The starting design is a 113-residue nanobody that sits against a largely helical face of its target, a bacterial effector-associated domain-containing protein, using all three CDR loops and part of its framework.

Target sequence: MASTNDLSQRHQQIQLLFADDNISEAIKRLMDFVRDFSRDNADDLNEVIVISASYNRLNKAERRGTTGFDEIELRRNKLLYQALALMDGVIA

Starting nanobody sequence: DVQLVESGGGLVQPGGSLRLSCAASESIAGILVMAWYRQGPGEQRELVAVIIGEDKPLYADSVKGRFTISRDNAKNMVYLLMSNLRPEDTAVYYCNRRRRLPWGQGTQVTVSS

Structure prediction before any mutation:
């Protein structure tokens, strides 16, 4: 079992990765975080899969250039909020 | 789009304090993440602090307890208050909202006796 200090450190590291736009790595660590700390692993792991799929769609939209910058940023913000809310729920 | 201009750097003695400012050309109220980075001589640019929304700061381990990030959306400003400065804090400091967006000129902080 991971310690409370480990939980806090990994929580902060994942938030920093999302904020630093290293979302691919952040999602990998978010999956491990949920696996290690969540009481409701199945539902929370499904939420990580949803976040990952949303990120993949966002990347495709950005690369194609058919979605405006402001909408890309709005979607990126929603991804960050979803990840933050998931981690807050796991910790609670 | 949004241009960010860093200022407030200078020469300071160890243990001293500085406040860096990041002035935005447009409203930052809709920008969720604002961050400070630094690049020391011969080093890669590293993340120093982020603020998520208006009230969720996060810090690199090397500066925790010494640096404070804040934002003032009404003035379109982001700040980095640096306290108890050390020689290893010597770097060019940059603000940005996303690592993959263009970088500004930065502001030089030199911590030296």
């Amino acid at each position: 079992m991971a310690s409370t200090n480990d939980l806090s450190q990994r929580h902060q590291q994942i938030q920093l990765l999302f904020a630093d736009d290293n979302i691919s790595e952040a999602i990998k660590r978010l999956m491990d975080f949920v696996r290690d700390f969540s009481r409701d692993n199945a539902d929370d792991l499904n939420e990580v899969i949803v976040i990952s799929a949303s990120y993949n769609r966002l990347n495709k939209a950005e690369r194609r250039g058919t979605t405006g910058f402001d909408e890309i940023e709005l979607r990126r913000n929603k991804l960050l909020y979803q990840a933050l809310a998931l981690m807050d729920g796991v910790i609670a | 789009d949004v241009q960010l201009v860093e200022s407030g750097g200078g020469l300071v003695q160890p243990g001293g304090s500085l406040r860096l400012s990041c002035a935005a050309s447009e409203s930052i109220a809709g920008i969720l993440v604002m961050a400070w980075y630094r690049q020391g001589p011969g080093e890669q640019r590293e993340l120093v602090a982020v603020i998520i929304g208006e009230d969720k700061p996060l810090y690199a381990d090397s500066v925790k307890g010494r640096f404070t990030i804040s934002r003032d959306n009404a003035k379109n400003m982001v700040y980095l208050l640096m306290s108890n400065l050390r020689p290893e804090d010597t770097a060019v400091y940059y603000c940005n909202r996303r690592r993959r967006l263009p970088w500004g000129q930065g502001t030089q902080v030199t911590v030296s006796s």

All structures and outcomes described here are model predictions, not experimental results. Residues are numbered sequentially along each chain, not by an antibody scheme.

Binder Leu32 and Val33 in CDR1, Val50, Ile52, Lys56 and Leu58 in CDR2, and framework Leu47 cover a mostly nonpolar surface that includes target Leu16, Ala19, Leu80, Tyr81 and Leu84. In CDR3, Arg97 rests on target Phe69, while Arg98, Arg99 and Arg100 face an acidic region made up of target Asp20, Asp21, Glu62 and Glu73. Each mutant is built on the running best, initially this design, and compared with it.

With R97K+R99G in place, predicted binding is weaker than for the running best. Binder Lys97 exchanges the arginine's contact with target Phe69 for a salt bridge to Glu73, while Gly99 has no side chain to pair with target Asp20. The lost Asp20 bridge is a plausible cause, although the two mutations cannot be separated.

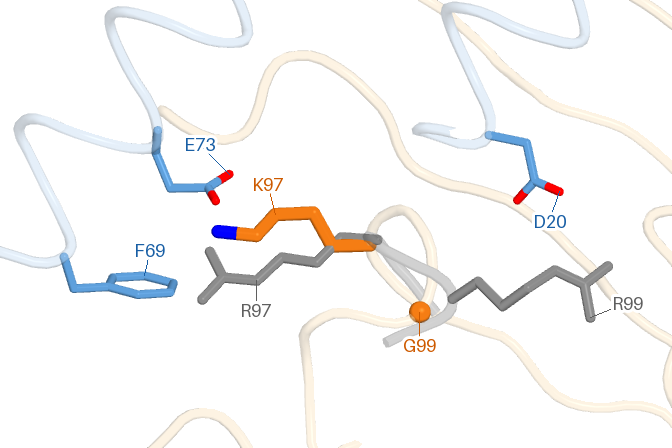
R97K+R99G near target Asp20, Phe69 and Glu73, with old side chains in gray, new ones in orange and target residues in blue. Here and below, any dashes link polar atoms that lie close in one sampled model; the description keeps to bonds found in a majority of the models.

K56L+R99G counts as a loss for predicted binding. Binder Lys56 hydrogen-bonds to target Gln15 and lies against Leu84, whereas the leucine makes no lasting contact. Gly99 again gives up the bridge to target Asp20, which adds to the suspicion that this charge pair matters.

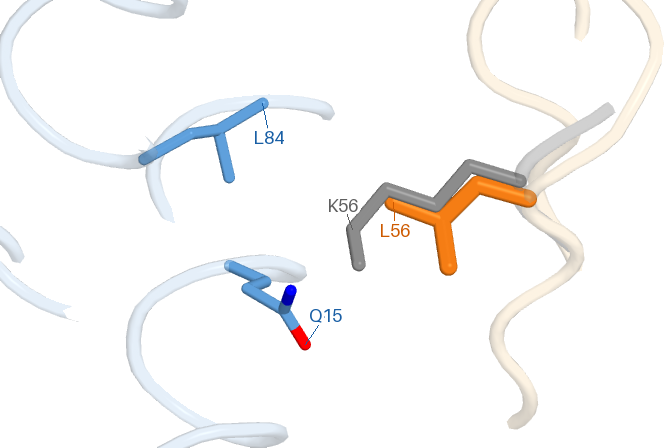
K56L, shown with target Gln15 and Leu84.

According to the structural model, R98T+R99L decreases binding. Binder Arg98 forms salt bridges with target Asp21, Glu62 and Glu73, but the short, neutral threonine only rests against Ala19 and Asp20. Binder Leu99 merely grazes target Asp20. Removing two positive charges probably leaves the acidic region poorly matched.

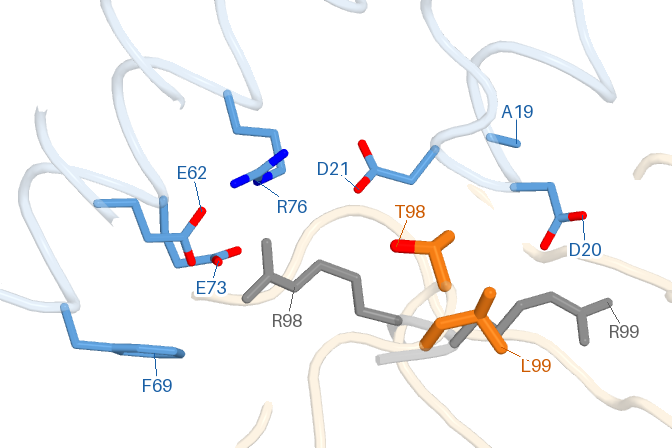
R98T+R99L among target residues including Asp20, Asp21, Glu62 and Glu73.

For L32F+R98T, predicted binding is lower. Binder Phe32 touches target Asn77, Leu80 and Tyr81 just as leucine does, so the larger ring finds no new partner. Thr98 again forfeits the arginine's salt bridges and lies on target Ala19, apparently without enough compensation elsewhere.

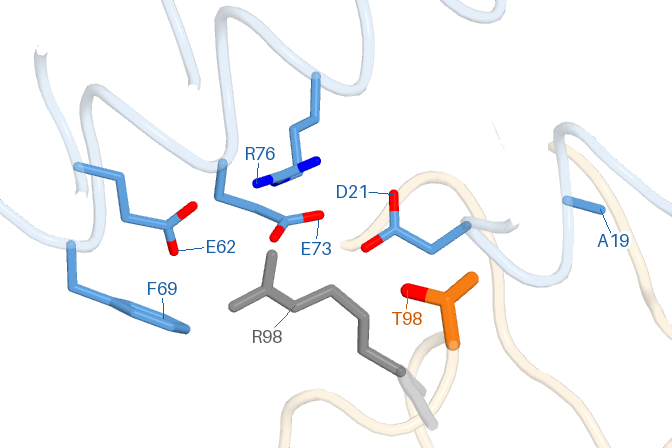
R98T, with target residues including Ala19, Asp21, Glu62 and Glu73.

With I52H+R97D in place, modelled binding is far weaker, and the nanobody cannot be placed reliably. In the running best, binder Ile52 lies on target Leu80 and Arg97 on target Phe69. A more polar ring may suit the first site poorly, and an aspartate at the second may be repelled by target Glu73.

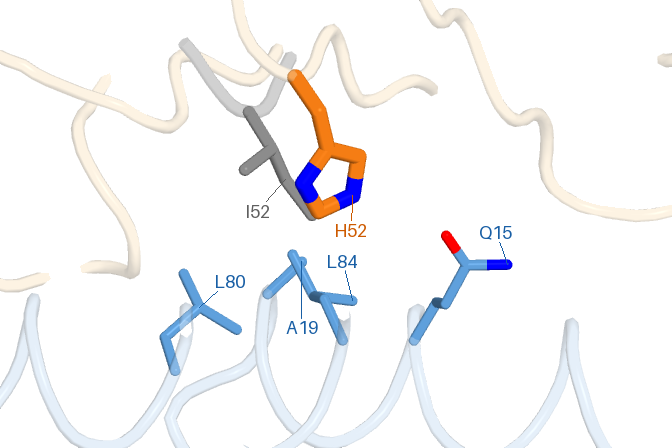
I52H, shown with target Gln15, Ala19, Leu80 and Leu84.

L32I+Y59P counts as a gain for predicted binding and becomes the running best. Binder Ile32 keeps target Asn77 and Tyr81 but not Leu80, and Pro59 retains the backbone hydrogen bond to target Gln12. Elsewhere, binder Ile52 reaches target Leu84 and binder Asp61 hydrogen-bonds to target Gln13. Contacts at the mutated sites do not explain the gain; proline may help by stiffening the end of CDR2.

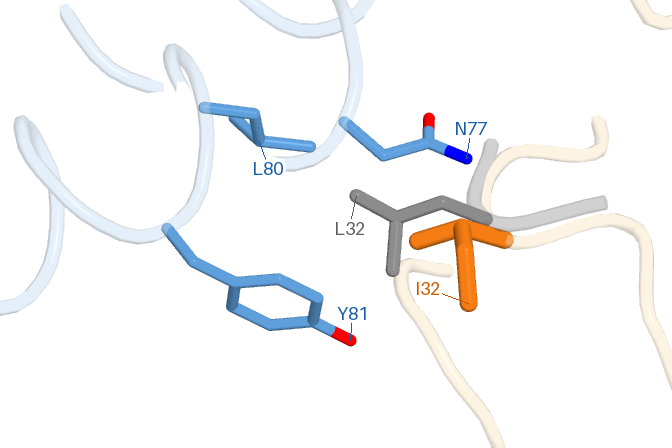
L32I beside target Asn77, Leu80 and Tyr81.

According to the model, V50M+R99Y greatly decreases binding, leaving no dependable binding geometry. Binder Val50 fits against target Leu16 and Ala19, where the longer methionine may lack room. Tyrosine at 99 also cannot supply the charge that pairs with target Asp20.

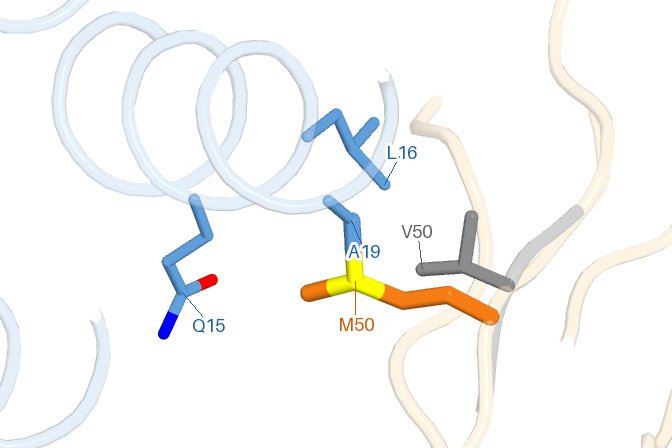
V50M, shown with target Gln15, Leu16 and Ala19.

For V33F+R98G, predicted binding is higher, and both mutations join L32I+Y59P in the running best. Binder Val33 touches only target Ala19, whereas Phe33 spans Phe18, Ala19, Leu80 and Leu84. Gly98 surrenders the bridges to target Asp21 and Glu73 but also ends a close approach to the like-charged Arg76. The backbones of binder Gly30 and Ile32 gain hydrogen bonds to target Asn77. The ring plausibly buries more nonpolar surface while glycine makes room, though neither is tested alone.

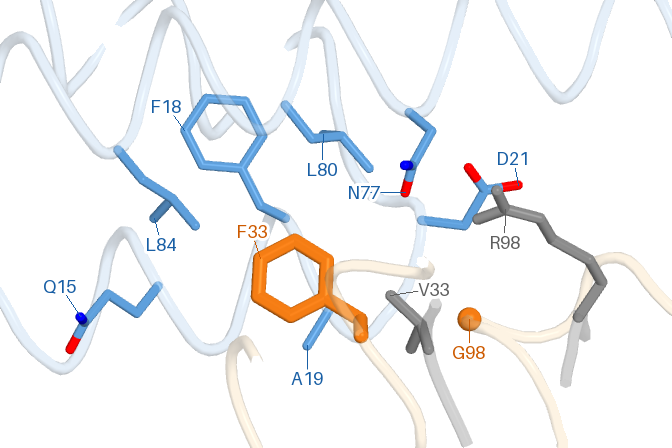
V33F+R98G among target residues including Phe18, Ala19, Asp21, Leu80 and Leu84.

With G30N+G98F in place, computed binding is much weaker than for the running best. Binder Gly30 hydrogen-bonds through its backbone to target Asn77 and Tyr81, but Asn30 only brushes Asn77. Phe98 lands on target Phe18, Ala19 and Leu80, which binder Phe33 already covers, and binder Ile32 loses several contacts. The second ring may crowd CDR1 out of position, or the loop may need glycine at 30.

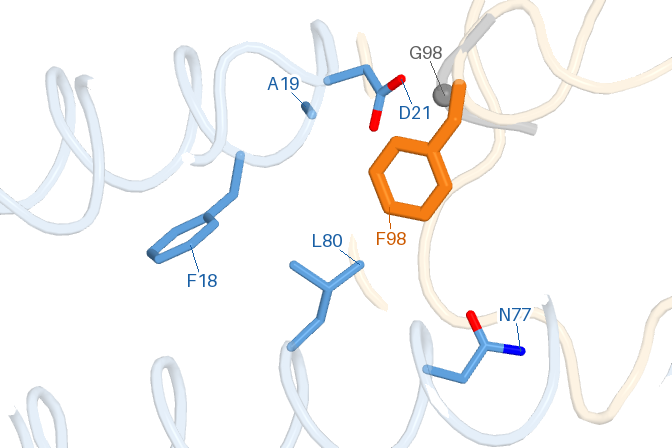
G98F, with target residues including Phe18, Ala19 and Leu80.

I31V+R99G is a setback for predicted binding. Binder Ile31 in CDR1 scarcely reaches target Asn77, so little direct contact is lost when valine falls short of it. The likelier cost is at Gly99, which loses both packing and charge pairing with target Asp20, even though binder Tyr37 gains a hydrogen bond to that residue.

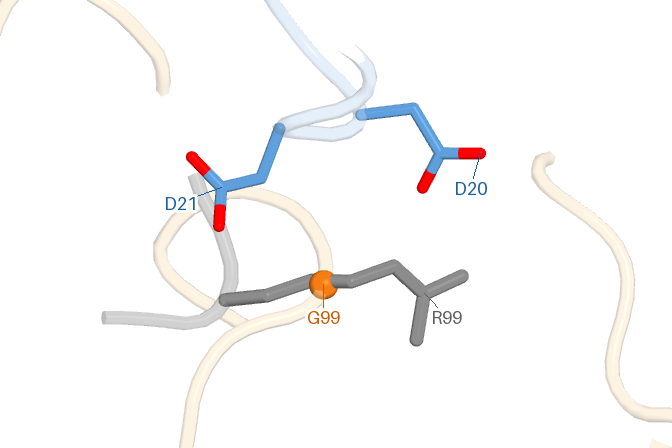
R99G beside target Asp20 and Asp21.

According to the structural model, F33Y+I52F decreases binding. Binder Tyr33 hydrogen-bonds to the backbone of target Phe18 but no longer packs against Phe18 or Leu84. Phe52 keeps target Gln15 and adds Leu84, while CDR3 loses contacts with target Asp21 and Phe69. A hydroxyl may be costly to bury in this nonpolar patch, although the added bulk at 52 could also be responsible.

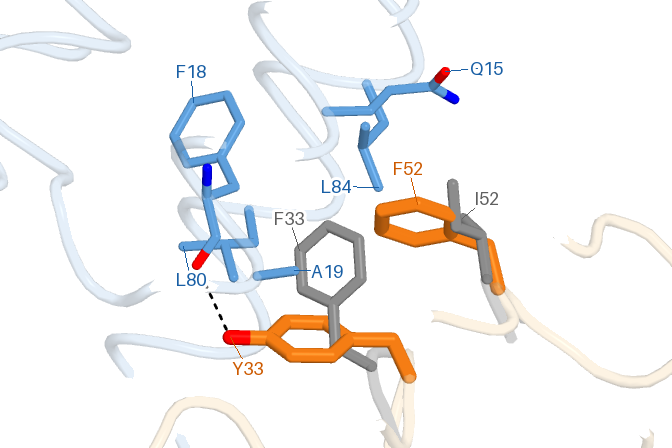
F33Y+I52F, shown with target Gln15, Phe18, Ala19, Leu80 and Leu84.

For R99Y+L101I, predicted binding is much lower. Binder Tyr99 makes only glancing contact with target Asp20 in place of a salt bridge, and Ile101 loses the leucine's hold on target Phe69. CDR3 thus gives up a charged and a nonpolar anchor together, which may account for the size of the drop.

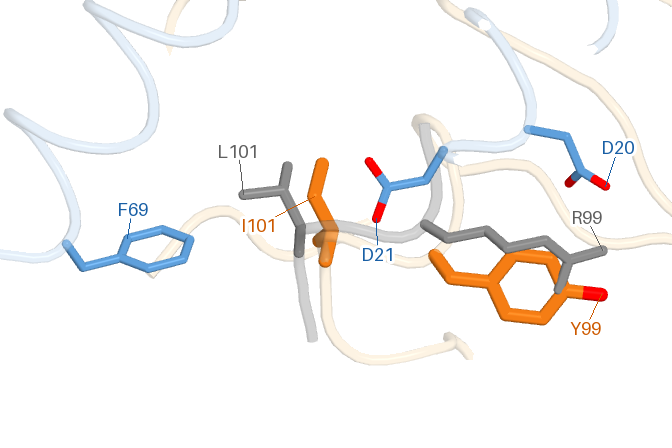
R99Y+L101I near target Asp20, Asp21 and Phe69.

With I52N+R100P in place, modelled binding is far weaker, and no reliable complex emerges. In the running best, binder Ile52 rests on target Gln15, and Arg100 bridges to target Asp21, Glu62 and Glu73, much as Arg98 does in the starting design. Proline removes that charge and may distort the loop; the share owed to Asn52 is unknown.

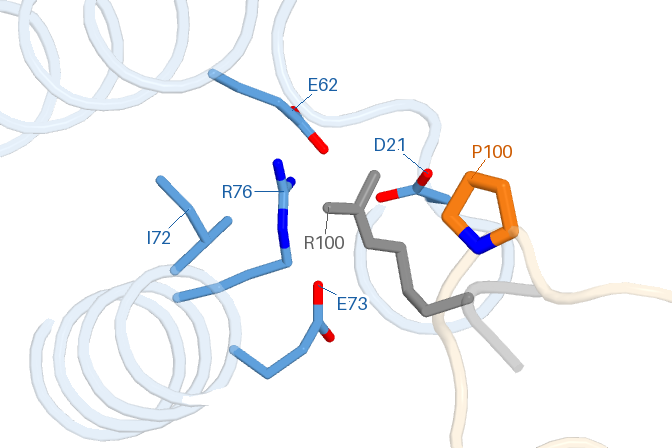
R100P, with the mutant overlaid on the earlier design's pose, near target Asp21, Glu62, Glu73 and Arg76.

L58V+R97S counts as neutral for predicted binding and is not carried forward. Binder Val58 keeps target Gln12 and Leu16 while losing Gln15. Arg97 by now only skims target Glu73 and Asn77, and serine makes no stable contact. This suggests that 97 is peripheral here and that 58 accepts a slightly smaller aliphatic residue.

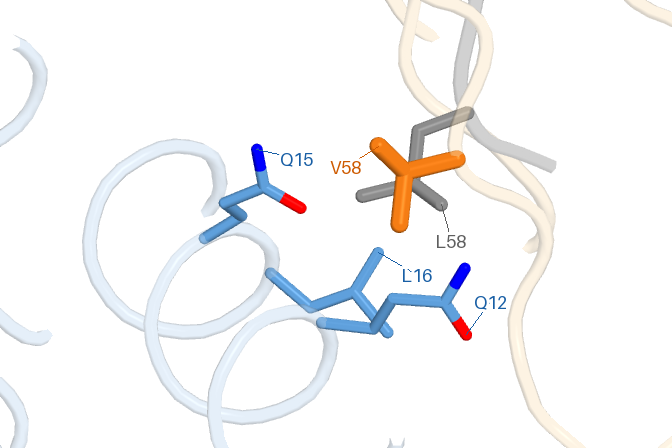
L58V beside target Gln12, Gln15 and Leu16.

According to the model, I31L+R99K leaves binding about the same, so the running best stands. Binder Leu31 is as marginal against target Asn77 as isoleucine is. Lys99 preserves the packing and salt bridge with target Asp20 and adds a hydrogen bond to its backbone. Since every mutant with an uncharged residue at 99 fares worse, positive charge appears to be what matters there.

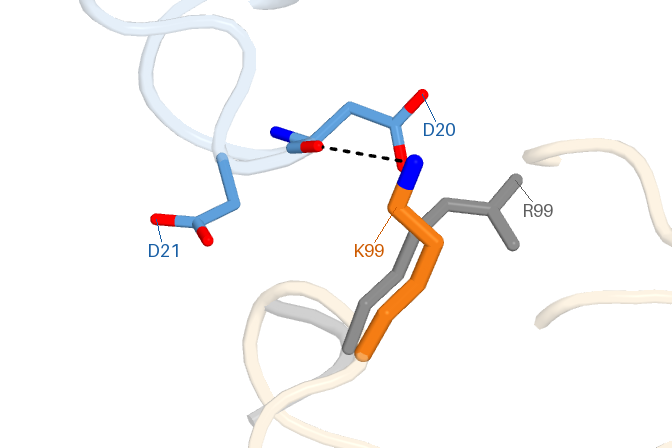
R99K, shown with target Asp20 and Asp21.

For F33D+L58F, predicted binding is far lower, and the nanobody's placement is uncertain. Aspartate at binder position 33 would replace the ring on target Phe18, Ala19, Leu80 and Leu84 with a charge that is expensive to bury. Phe58 may also be too large for the leucine's place on target Gln12, Gln15 and Leu16.

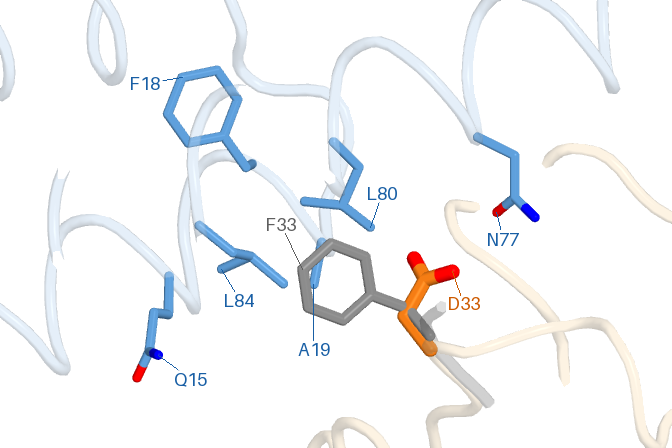
F33D among target residues including Phe18, Ala19, Leu80 and Leu84.

With L58F+G98I in place, computed binding is much weaker, with no trustworthy arrangement from which to read contacts. Both mutations add bulk, one where binder Leu58 meets the helix bearing target Leu16, the other where Gly98 lies close to target Ala19 and Asp21. Crowding at either site is a reasonable inference.

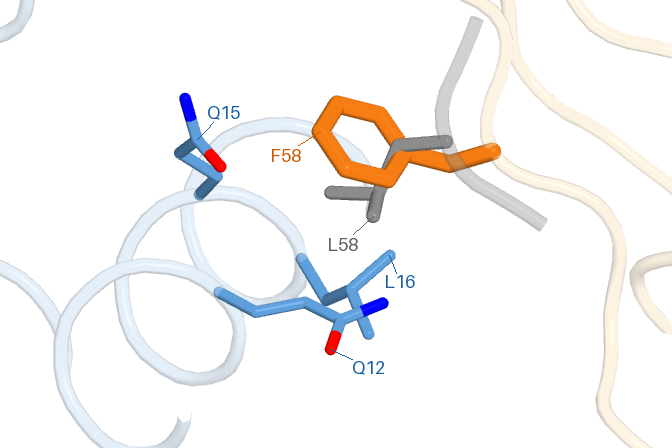
L58F, shown with target Gln12, Gln15 and Leu16.

L58A+R100P is a large loss for predicted binding, and the complex is again poorly defined. Alanine at binder position 58 would cover less of target Gln12, Gln15 and Leu16, and Pro100 cannot pair with target Asp21, Glu62 or Glu73. Both R100P mutants fare very badly, which implicates that mutation without isolating it.

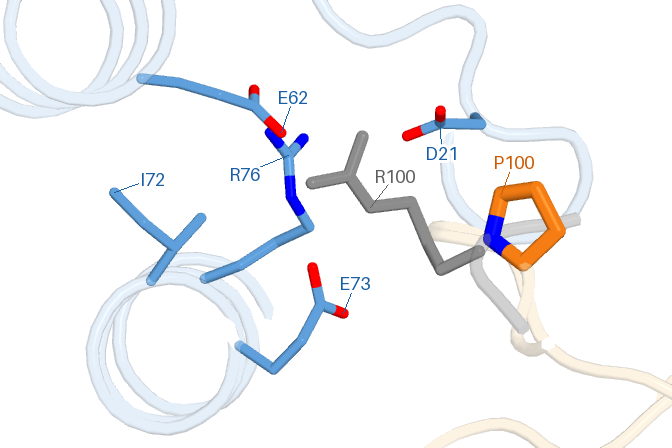
R100P, with this mutant superimposed on the earlier design's pose, near target Asp21, Glu62, Glu73 and Arg76.

The best design overall carries L32I+V33F+Y59P+R98G. It is predicted to bind far better than the starting design, with a confidently modelled interface.

Final nanobody sequence: DVQLVESGGGLVQPGGSLRLSCAASESIAGIIFMAWYRQGPGEQRELVAVIIGEDKPLPADSVKGRFTISRDNAKNMVYLLMSNLRPEDTAVYYCNRGRRLPWGQGTQVTVSS

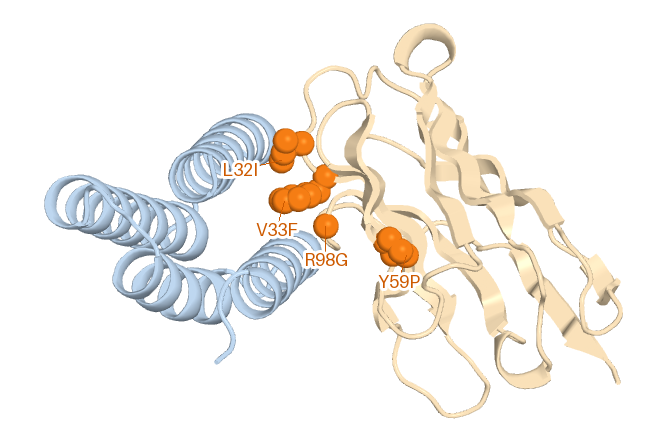
The whole final complex, with the target in pale blue, the binder in pale orange and the side chains that differ from the start as orange spheres.

The predictions favor a binder that covers the target's nonpolar patch while matching the acidic region beside it. On the nonpolar side, they favor phenylalanine at binder position 33, against target Phe18, Ala19, Leu80 and Leu84, with isoleucine at 32 and glycine at 30 offering backbone hydrogen bonds to target Asn77. Aliphatic residues at binder positions 47, 50, 52 and 58 line the target helix from Gln12 to Asp20, with either leucine or valine serving at 58. Binder Pro59 arrives in a favorable pair, but its own contribution is unresolved.

In CDR3, the predictions favor arginine or lysine at 99 for target Asp20, arginine at 100 for target Asp21, Glu62 and Glu73, and leucine at 101 against target Phe69. Alongside binder Phe33, glycine is the best residue tried at 98, while positions 31 and 97 contribute little direct contact.

The predictions disfavor an uncharged residue at 99, proline at 100, aspartate at 97, a hydroxyl or negative charge at 33, polar residues at 52, and added bulk at 30, 50, 58 or 98. Because every mutant carries two mutations, each of these single-position preferences remains an inference.